User: The target is a 3'(2'),5'-bisphosphate nucleotidase from Gammaproteobacteria, possibly just one domain. The binder is an antibody Fv, numbered sequentially along each chain.

Target: MVGVRKQIQVRDARPPLVVISRSHADAELKEYLQQLGEHQTTSIGSSLKFCLVAEGQAQLYPRFGPTNIWDTAAGHAVAAAAGAHVHDWQGKPLDYTPRESFLNPGFRVSIY

Starting design: VH: EVKLVESGGDLVKPGGSLKLSCAASGFTFEDFDMSWVRQTPDKRLEWVATIRDIGDQAYYPDSVKGRFTISRDNAKNTLYLQIDSLKSEDTAIYFCARDPDDDDGAYWGQGTSVTVSS VL: DIVMTQSPATLSVTPGDRVSLSCRASQTIFDALHWYQQKSHESPRLLIKFAKTLESGIPSRFSGSGSGSDFTLSINSVEPEDVGVYYCQNIYLNRYTFGGGTKLEIK

Here is the predicted structure of the unmutated complex.
Amino acid sequence: MVGVRKQIQVRDARPPLVVISRSHADAELKEYLQQLGEHQTTSIGSSLKFCLVAEGQAQLYPRFGPTNIWDTAAGHAVAAAAGAHVHDWQGKPLDYTPRESFLNPGFRVSIY
Amino acid sequence: EVKLVESGGDLVKPGGSLKLSCAASGFTFEDFDMSWVRQTPDKRLEWVATIRDIGDQAYYPDSVKGRFTISRDNAKNTLYLQIDSLKSEDTAIYFCARDPDDDDGAYWGQGTSVTVSS
Amino acid sequence: DIVMTQSPATLSVTPGDRVSLSCRASQTIFDALHWYQQKSHESPRLLIKFAKTLESGIPSRFSGSGSGSDFTLSINSVEPEDVGVYYCQNIYLNRYTFGGGTKLEIK
């Protein structure tokens, strides 16, 4: 049953599947989902969310709270190699060059 | 203290309808997805409905889809379950549950009993 | 729907035993699985979120492992108070289905 190994890549879907981290205080996520057209959501552990997009299972991963660069760098690389975009909410790619703070701003992993 | 209190369970005939309510307190109701889960006499747990925190989407297993309608009134901190076309297999204790999220745990009420019998 | 299969149906143990309860999903659900405990005459209580994260207030003798479609709840050293029924629940793709449960008994 071991099949041919295929390169992981993003996949478009209608409606899109949005993978989320929920917090009861995340008003920005709530507003984002309200303004997003037809969609479905799913929750999985944080470390897997980038992979879910990279493997084509989900199309969007919005994150509004800060993250440490060491928690996102590997997932970012995998998602980007699969054809996803990892941008902050101002539209700039997340940047891992040395700086005073090791926190990332909020971001969106997106196939779009 | 989180509290969920179900009501509206009753003895009903097959083909009838019933509306269950769940009064919520002790947390910010509109921040949480909410579910109804029933426990049948053989002690199996069956998820029957979930509704998103803002009430814009609801989810059901295939076994109850089309007969069950979950709704919420965030201004009244109340969750509802409308059950139509009742069948004998709907006999169960119906729990109101707050779904957990990354930061917060789940809570379940004590349940309300529904019996479907001719 | 995603089917969750638990085994064994009943597990009889002696206090102090290490035990493992199995839960299998009909498809990959990654780590999107919760474990619940229900003691006699009580509502279910959340033990573990996302396969591995121990809920606040739950004794450290409980742990969860697995990813994909095969999951295990472990109790390092069973206490008499652990008697009850243990359920796994899928949360992937908004299909919140439960397994059939494993009843834990003391011999």
């Amino acid at each position: 049953m071991v099949g041919v190994r295929k390169q992981i890549q993003v996949r478009d879907a209608r409606p899109p599947l949005v993978v989320i981290s929920r917090s009861h205080a995340d008003a920005e996520l709530k507003e984002y989902l309200q303004q997003l057209g037809e969609h479905q959501t799913t929750s999985i552990g944080s470390s897997l969310k980038f992979c879910l997009v990279a493997e084509g299972q989900a199309q969007l991963y919005p994150r509004f709270g800060p993250t440490n660069i060491w928690d996102t760098a590997a997932g970012h690389a995998v998602a980007a190699a699969a054809g996803a975009h990892v941008h902050d909410w101002q539209g700039k790619p997340l940047d891992y060059t040395p700086r005073e703070s090791f926190l990332n701003p909020g971001f969106r992993v997106s196939i779009y | 203290e989180v509290k969920l209190v179900e009501s509206g369970g009753d003895l009903v005939k097959p083909g009838g309808s019933l509306k269950l309510s769940c009064a919520a307190s002790g947390f910010t109701f509109e921040d949480f997805d909410m579910s109804w889960v029933r426990q049948t006499p053989d002690k199996r747990l069956e998820w029957v409905a979930t509704i998103r925190d803002i009430g814009d989407q609801a989810y059901y297993p295939d076994s109850v889809k089309g007969r069950f309608t979950i709704s919420r009134d965030n201004a009244k901190n109340t969750l509802y379950l409308q059950i139509d076309s009742l069948k004998s297999e709907d006999t169960a204790i119906y729990f109101c549950a707050r779904d957990p999220d990354d930061d917060d745990g789940a809570y379940w009420g004590q349940g309300t009993s529904v019996t479907v019998s001719s | 729907d995603i089917v969750m299969t638990q085994s064994p149906a009943t597990l009889s143990v002696t206090p102090g035993d290490r035990v493992s309860l199995s839960c299998r999903a009909s498809q990959t659900i990654f780590d999107a699985l919760h474990w619940y405990q229900q003691k006699s005459h009580e509502s279910p209580r959340l033990l573990i979120k996302f396969a591995k994260t121990l809920e606040s207030g739950i004794p450290s003798r409980f742990s969860g492992s697995g990813s994909g479609s095969d999951f295990t709840l472990s109790i390092n050293s069973v206490e008499p108070e652990d008697v009850g029924v243990y359920y796994c629940q899928n949360i992937y793709l908004n299909r919140y289905t439960f397994g059939g449960g494993t009843k834990l008994e003391i011999k």

What is the site like?

Reply: It spans the target's R22–H24 loop, its Q40–I44 strand, and helices bearing K30, L33, L48 and L52. Nothing here is measured: every structure and effect on binding is a model's prediction.

User: Heavy-chain D101 contacts target R22 and H24, and D103 hydrogen-bonds to target S23. Light-chain Y92 lies against target T42, I44 and L52. Evaluate D101->N, D103->E and Y92->F together: better binder, worse, or equivalent?

Reply: Worse, as predicted. N101 bonds to target S43 and E103 to the R22 backbone, but F92 only grazes the target. Heavy-chain D33 and D102 lose bonds to R22, which may outweigh the gains.

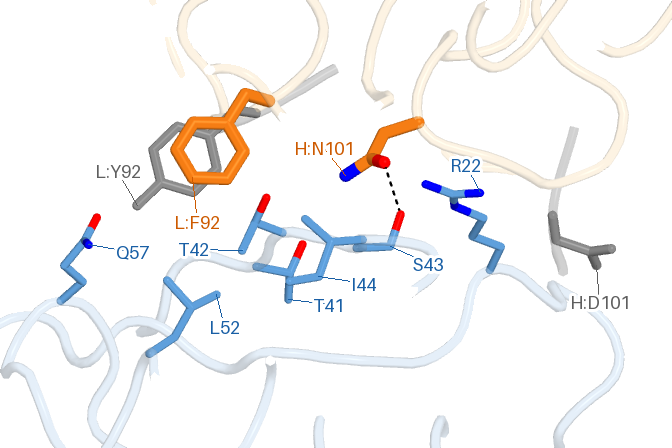
Light-chain Y92->F and heavy-chain D101->N near target R22, S43 and I44, with old side chains gray, new ones orange and target residues blue. Only one of the repeated predictions is pictured each time, with dashes for its possible hydrogen bonds; the text counts only contacts that most of the models share.

User: Heavy-chain F32 rests against target H24, and I54 against K30 and Q34. What would you expect from F32->S and I54->Q, plus heavy-chain D101->W at the target's loop?

Reply: Probably weaker binding. No reliable placement emerges, so contacts cannot explain it.

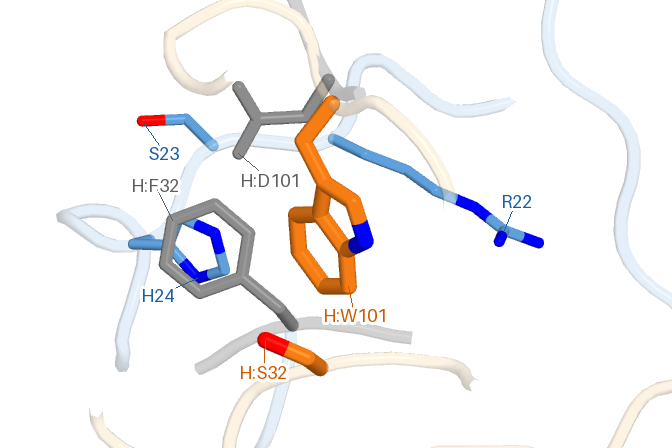
Heavy-chain D101->W and F32->S beside target R22–H24.

User: Heavy-chain R52 bonds to target H39, light-chain D31 to the G45 backbone, and light-chain N94 to the T41 backbone. Do R52->L, D31->V and N94->D weaken binding?

Reply: Yes, greatly, by prediction, with no dependable pose. Removing the hydrogen-bonding groups at 52 and 31 may contribute.

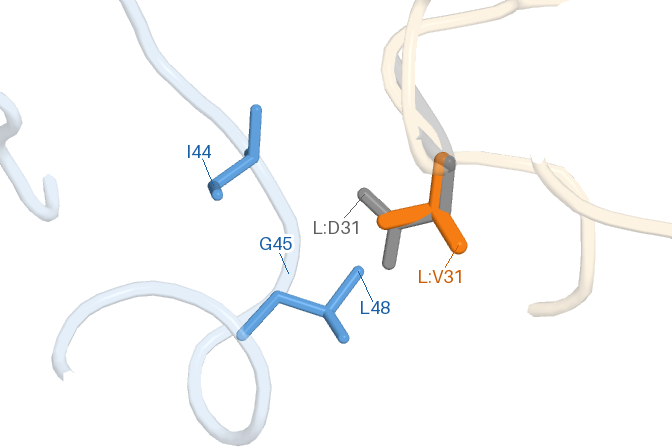
Light-chain D31->V overlaid on the earlier pose, near target G45 and L48.

User: Heavy-chain D53 grazes target K30, and light-chain A32 grazes S43 and I44. Evaluate D53->R with A32->V.

Reply: A far worse predicted binder, of uncertain position. Arginine might be repelled by the target's K30 and R22.

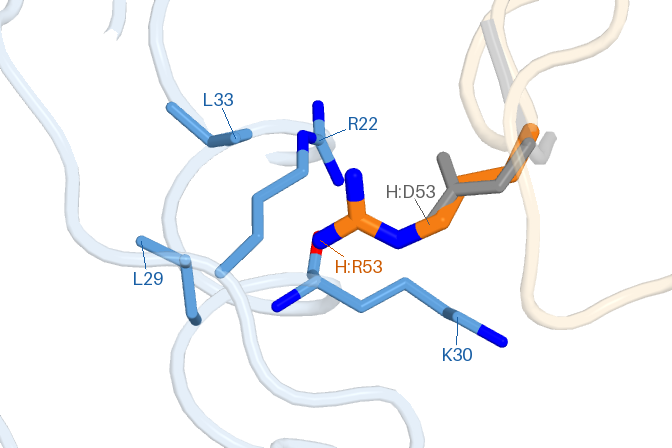
Heavy-chain D53->R overlaid on the earlier pose, near target R22 and K30.

User: In the light chain, F30 touches target L52, D31 touches G45 and L48, and Y92 covers I44 and its neighbors. What should F30->V, D31->T and Y92->Q do?

Reply: Probably weaken binding sharply. The model finds no convincing arrangement, perhaps because two rings leave a hydrophobic patch.

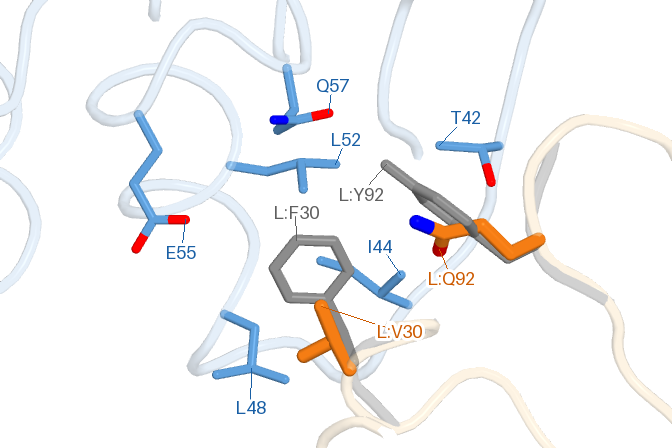
Light-chain Y92->Q and F30->V overlaid on the earlier pose, near target I44 and L52.

User: Does heavy-chain F32->L, at target H24, with light-chain Y92->R, at that patch, weaken binding?

Reply: Yes, the predicted loss is large. The pose is unresolved, though a charge plausibly suits the patch poorly.

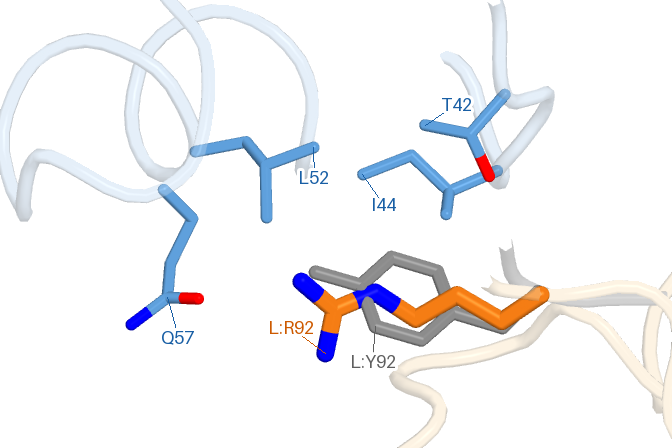
Light-chain Y92->R overlaid on the earlier pose, near target I44 and L52.

User: In the heavy chain, Y59 skims target T41, D101 contacts R22 and H24, and D102 contacts S21 and bonds to R22 backbone to backbone. Evaluate Y59->H, D101->T and D102->E.

Reply: A better predicted binder, so this becomes the working design. H59 makes no lasting contact, and T101 rests against target R22. E102 keeps the backbone bond and forms a salt bridge with target K49, possibly thanks to its longer reach, though no substitution is isolated.

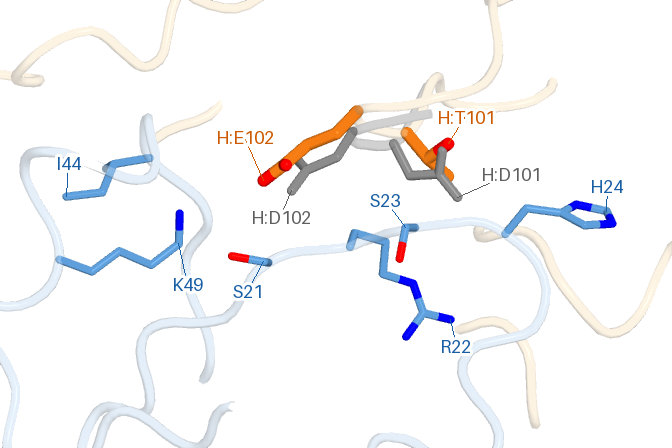
Heavy-chain D102->E and D101->T near target R22 and K49.

User: Heavy-chain G55 has no stable contact, and light-chain Y92 now touches target T42 and I44. What do you expect from G55->Q with Y92->F?

Reply: Probably stronger binding, and both join the working design. Q55 bonds to the target's L33 backbone, and F92 meets I44 and L52. The pose shifts, moving heavy-chain R52 from target H39 to T41. Y92->F also appeared in the unfavorable first round, so context seems to matter.

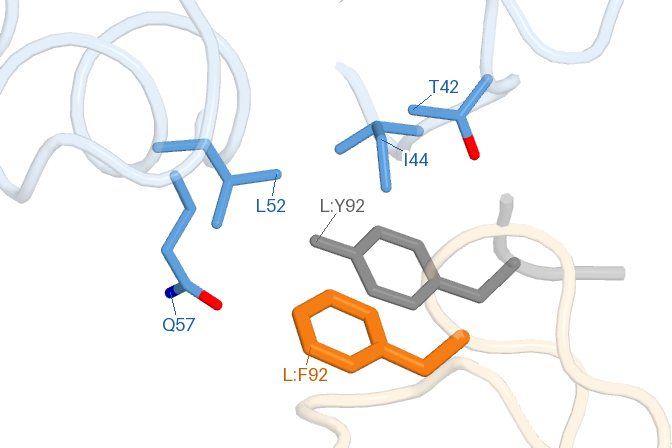
Light-chain Y92->F near target I44 and L52.

User: Heavy-chain I54 now touches target L33, and E102 holds R22. Do I54->V and E102->D weaken binding?

Reply: Yes, the model says so. Both keep those contacts, but heavy-chain Q55 loses its bond to target L33, and R52 and Q57 lose some strand packing. The smaller valine may support its neighbors less well.

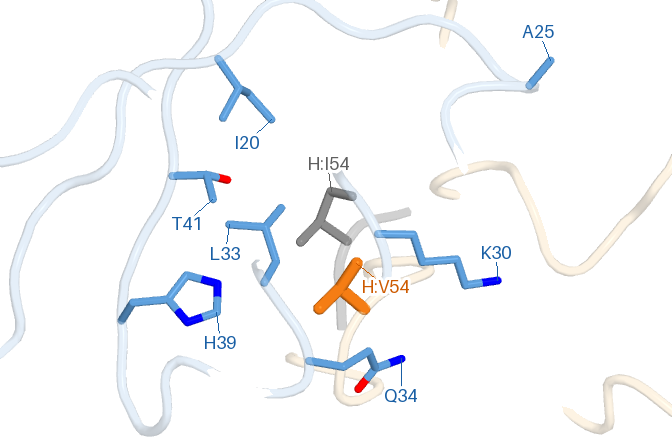
Heavy-chain I54->V near target L33 and T41.

User: Heavy-chain D31 bonds to target H24 and pairs with K30, while R52 engages T41–S43. Evaluate D31->T with R52->S.

Reply: A worse binder, by prediction. T31 leans on target H24, S52 merely brushes R22, and the pose shifts. Serine is probably too short to replace arginine's bonds to the strand.

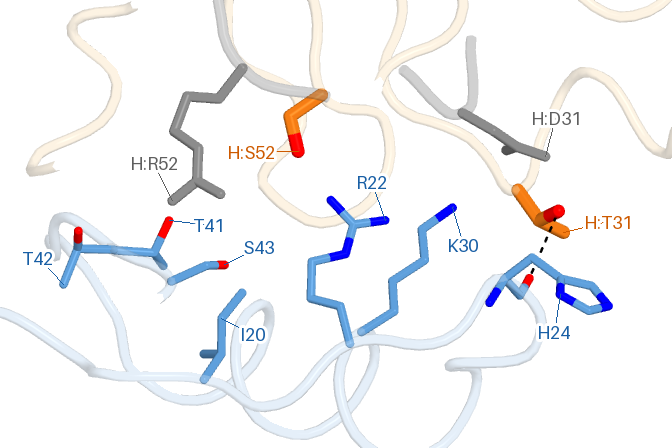
Heavy-chain R52->S and D31->T near target K30 and T41–S43.

User: In the heavy chain, F32 touches target H24, T101 grazes R22 and H24, and E102 holds R22. What would F32->Y, T101->N and E102->D do?

Reply: Probably weaken binding greatly. Y32 stays against target H24, N101 bonds to S43, and D102 trades the R22 backbone bond for one to H24. The pose moves and heavy-chain R52 loses strand contacts. N101 reached S43 in the first round too, so it may favor a poorer arrangement.

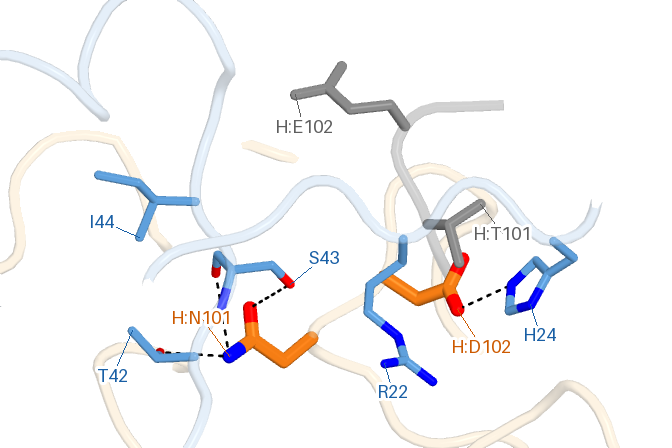
Heavy-chain E102->D and T101->N near target R22, H24 and S43, with the old binder overlaid on the new pose.

User: Light-chain F30 covers target L48 and L52, and A32 grazes R22. Do F30->Y and A32->E, with heavy-chain E102->D at R22, weaken binding?

Reply: No, they are predicted to strengthen it, and all enter the working design. Y30 retains target L48, while E32 and D102 both form salt bridges with R22. Surrounding that arginine with acids is the likely benefit, although E102->D twice accompanied losses.

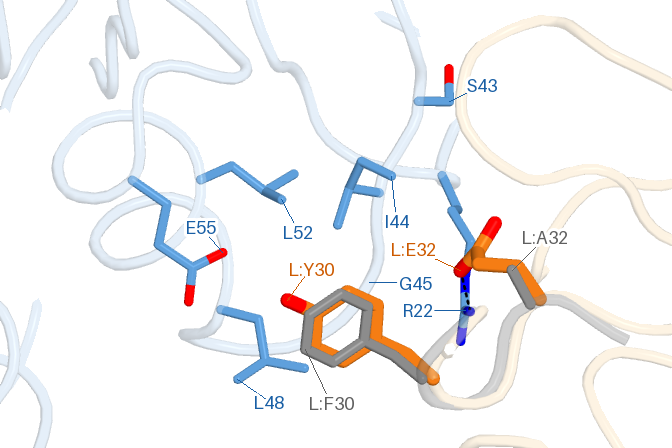
Light-chain F30->Y and A32->E near target R22 and L48.

User: Heavy-chain D31 holds target H24 and K30, D103 skims S23 and H24, and light-chain E32 pairs with R22. Evaluate D31->Q, D103->T and E32->H.

Reply: A far worse predicted binder. Q31 makes backbone bonds to target R22 and K30, T103 skims S23, and H32 touches I44. Losing both salt bridges, along with heavy-chain R52's grip on target T41, plausibly explains it.

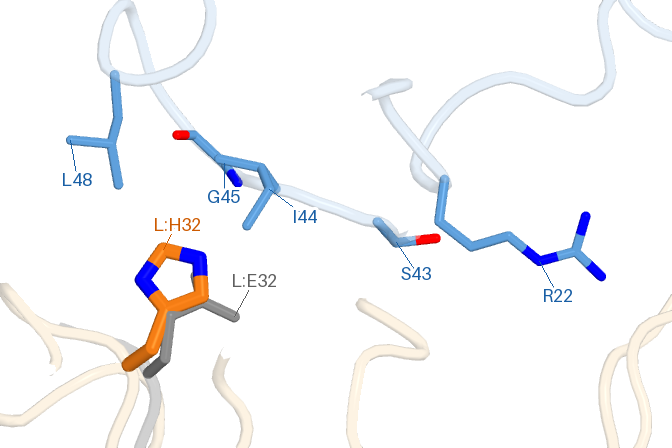
Light-chain E32->H near target R22 and I44.

User: Light-chain F50 lies against target R22, and N94 engages T41 and T42. What do you expect from F50->D and N94->H, plus heavy-chain D103->Q at the edge of S23?

Reply: Probably much weaker binding. Yet D50 pairs with target R22, H94 bonds to T42 and S43, and Q103 bonds to S23. Heavy-chain R52 and Q57 lose contacts, and R22 may need a ring beside it more than another acid.

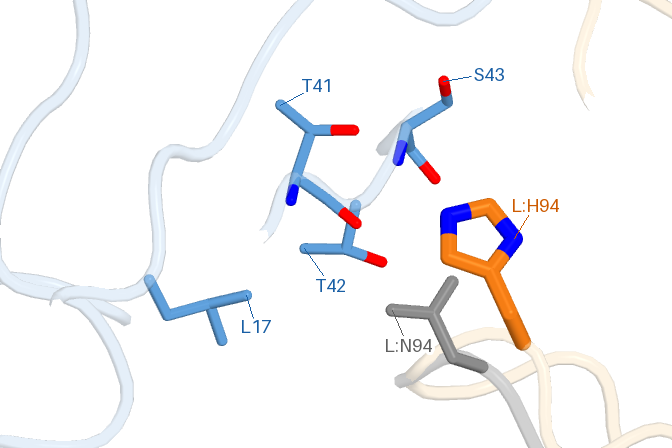
Light-chain N94->H near target T41–S43.

User: Heavy-chain Q57 bonds to target H39 and T41 and touches Q40. Does Q57->I, with light-chain F50->A at R22, weaken binding?

Reply: Yes, in the prediction. Neither replacement holds a contact. Isoleucine cannot make glutamine's side-chain hydrogen bonds, and alanine is probably too small to cover R22.

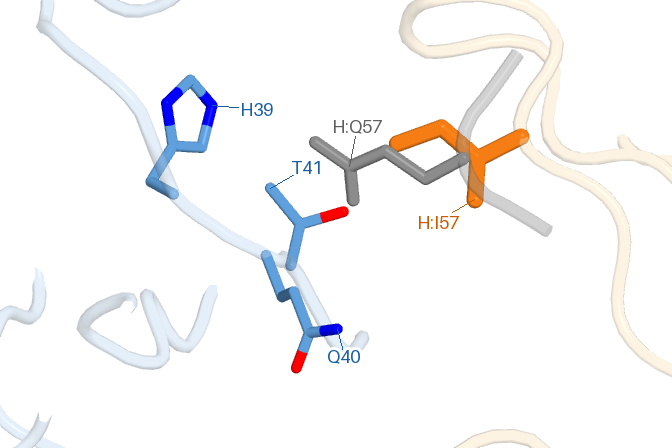
Heavy-chain Q57->I near target H39–T41.

User: Heavy-chain T101 grazes target R22 and H24, D102 pairs with R22, and light-chain N94 engages T41 and T42. Evaluate T101->S, D102->E and N94->G.

Reply: A worse predicted binder. S101 and E102 reproduce the old contacts. G94 makes a backbone bond to target T42, but the T41 bond and T42 packing disappear, which may be the cost.

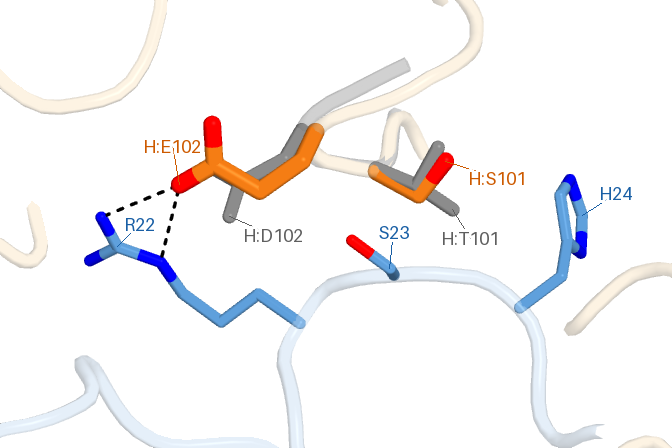
Heavy-chain D102->E and T101->S beside target R22–H24.

User: Which design is best overall?

Reply: The working design from round twelve, predicted to bind far better than the start, with a confidently modelled interface. It carries heavy-chain G55->Q, Y59->H and D101->T, and light-chain F30->Y, A32->E and Y92->F.

Final design: VH: EVKLVESGGDLVKPGGSLKLSCAASGFTFEDFDMSWVRQTPDKRLEWVATIRDIQDQAHYPDSVKGRFTISRDNAKNTLYLQIDSLKSEDTAIYFCARDPTDDDGAYWGQGTSVTVSS VL: DIVMTQSPATLSVTPGDRVSLSCRASQTIYDELHWYQQKSHESPRLLIKFAKTLESGIPSRFSGSGSGSDFTLSINSVEPEDVGVYYCQNIFLNRYTFGGGTKLEIK

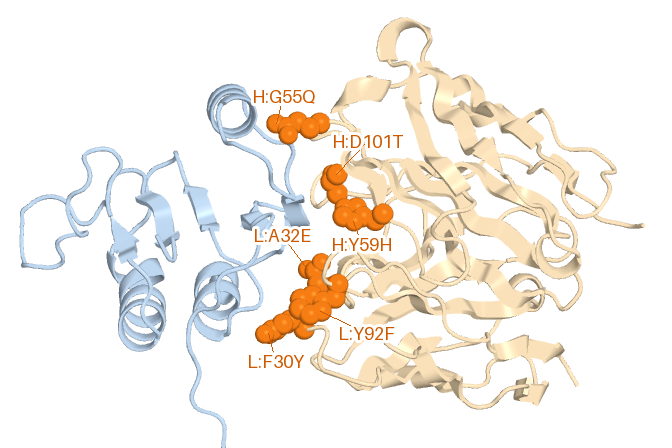
The final complex, with the target pale blue, the binder pale orange and changed side chains as orange spheres.

User: What does this target want from a binder?

Reply: The predictions favor acids around target R22, at heavy-chain 102 and light-chain 31 and 32, with light-chain F50 alongside. Heavy-chain D31 supplies another acid for target K30, and F32 and D104 meet H24.

Along the target's H39–S43 stretch, they favor hydrogen-bonding side chains: heavy-chain R52 and Q57 and light-chain N94. Heavy-chain I54 and Q55 meet target L33, while aromatic rings at light-chain 30 and 92 cover I44, L48 and L52.

Since substitutions came in groups, individual roles remain inferences. Still, the predictions argue against removing those rings, neutralizing those acids, putting positive charge near target K30, or gaining new bonds at the expense of heavy-chain R52's hold on the strand.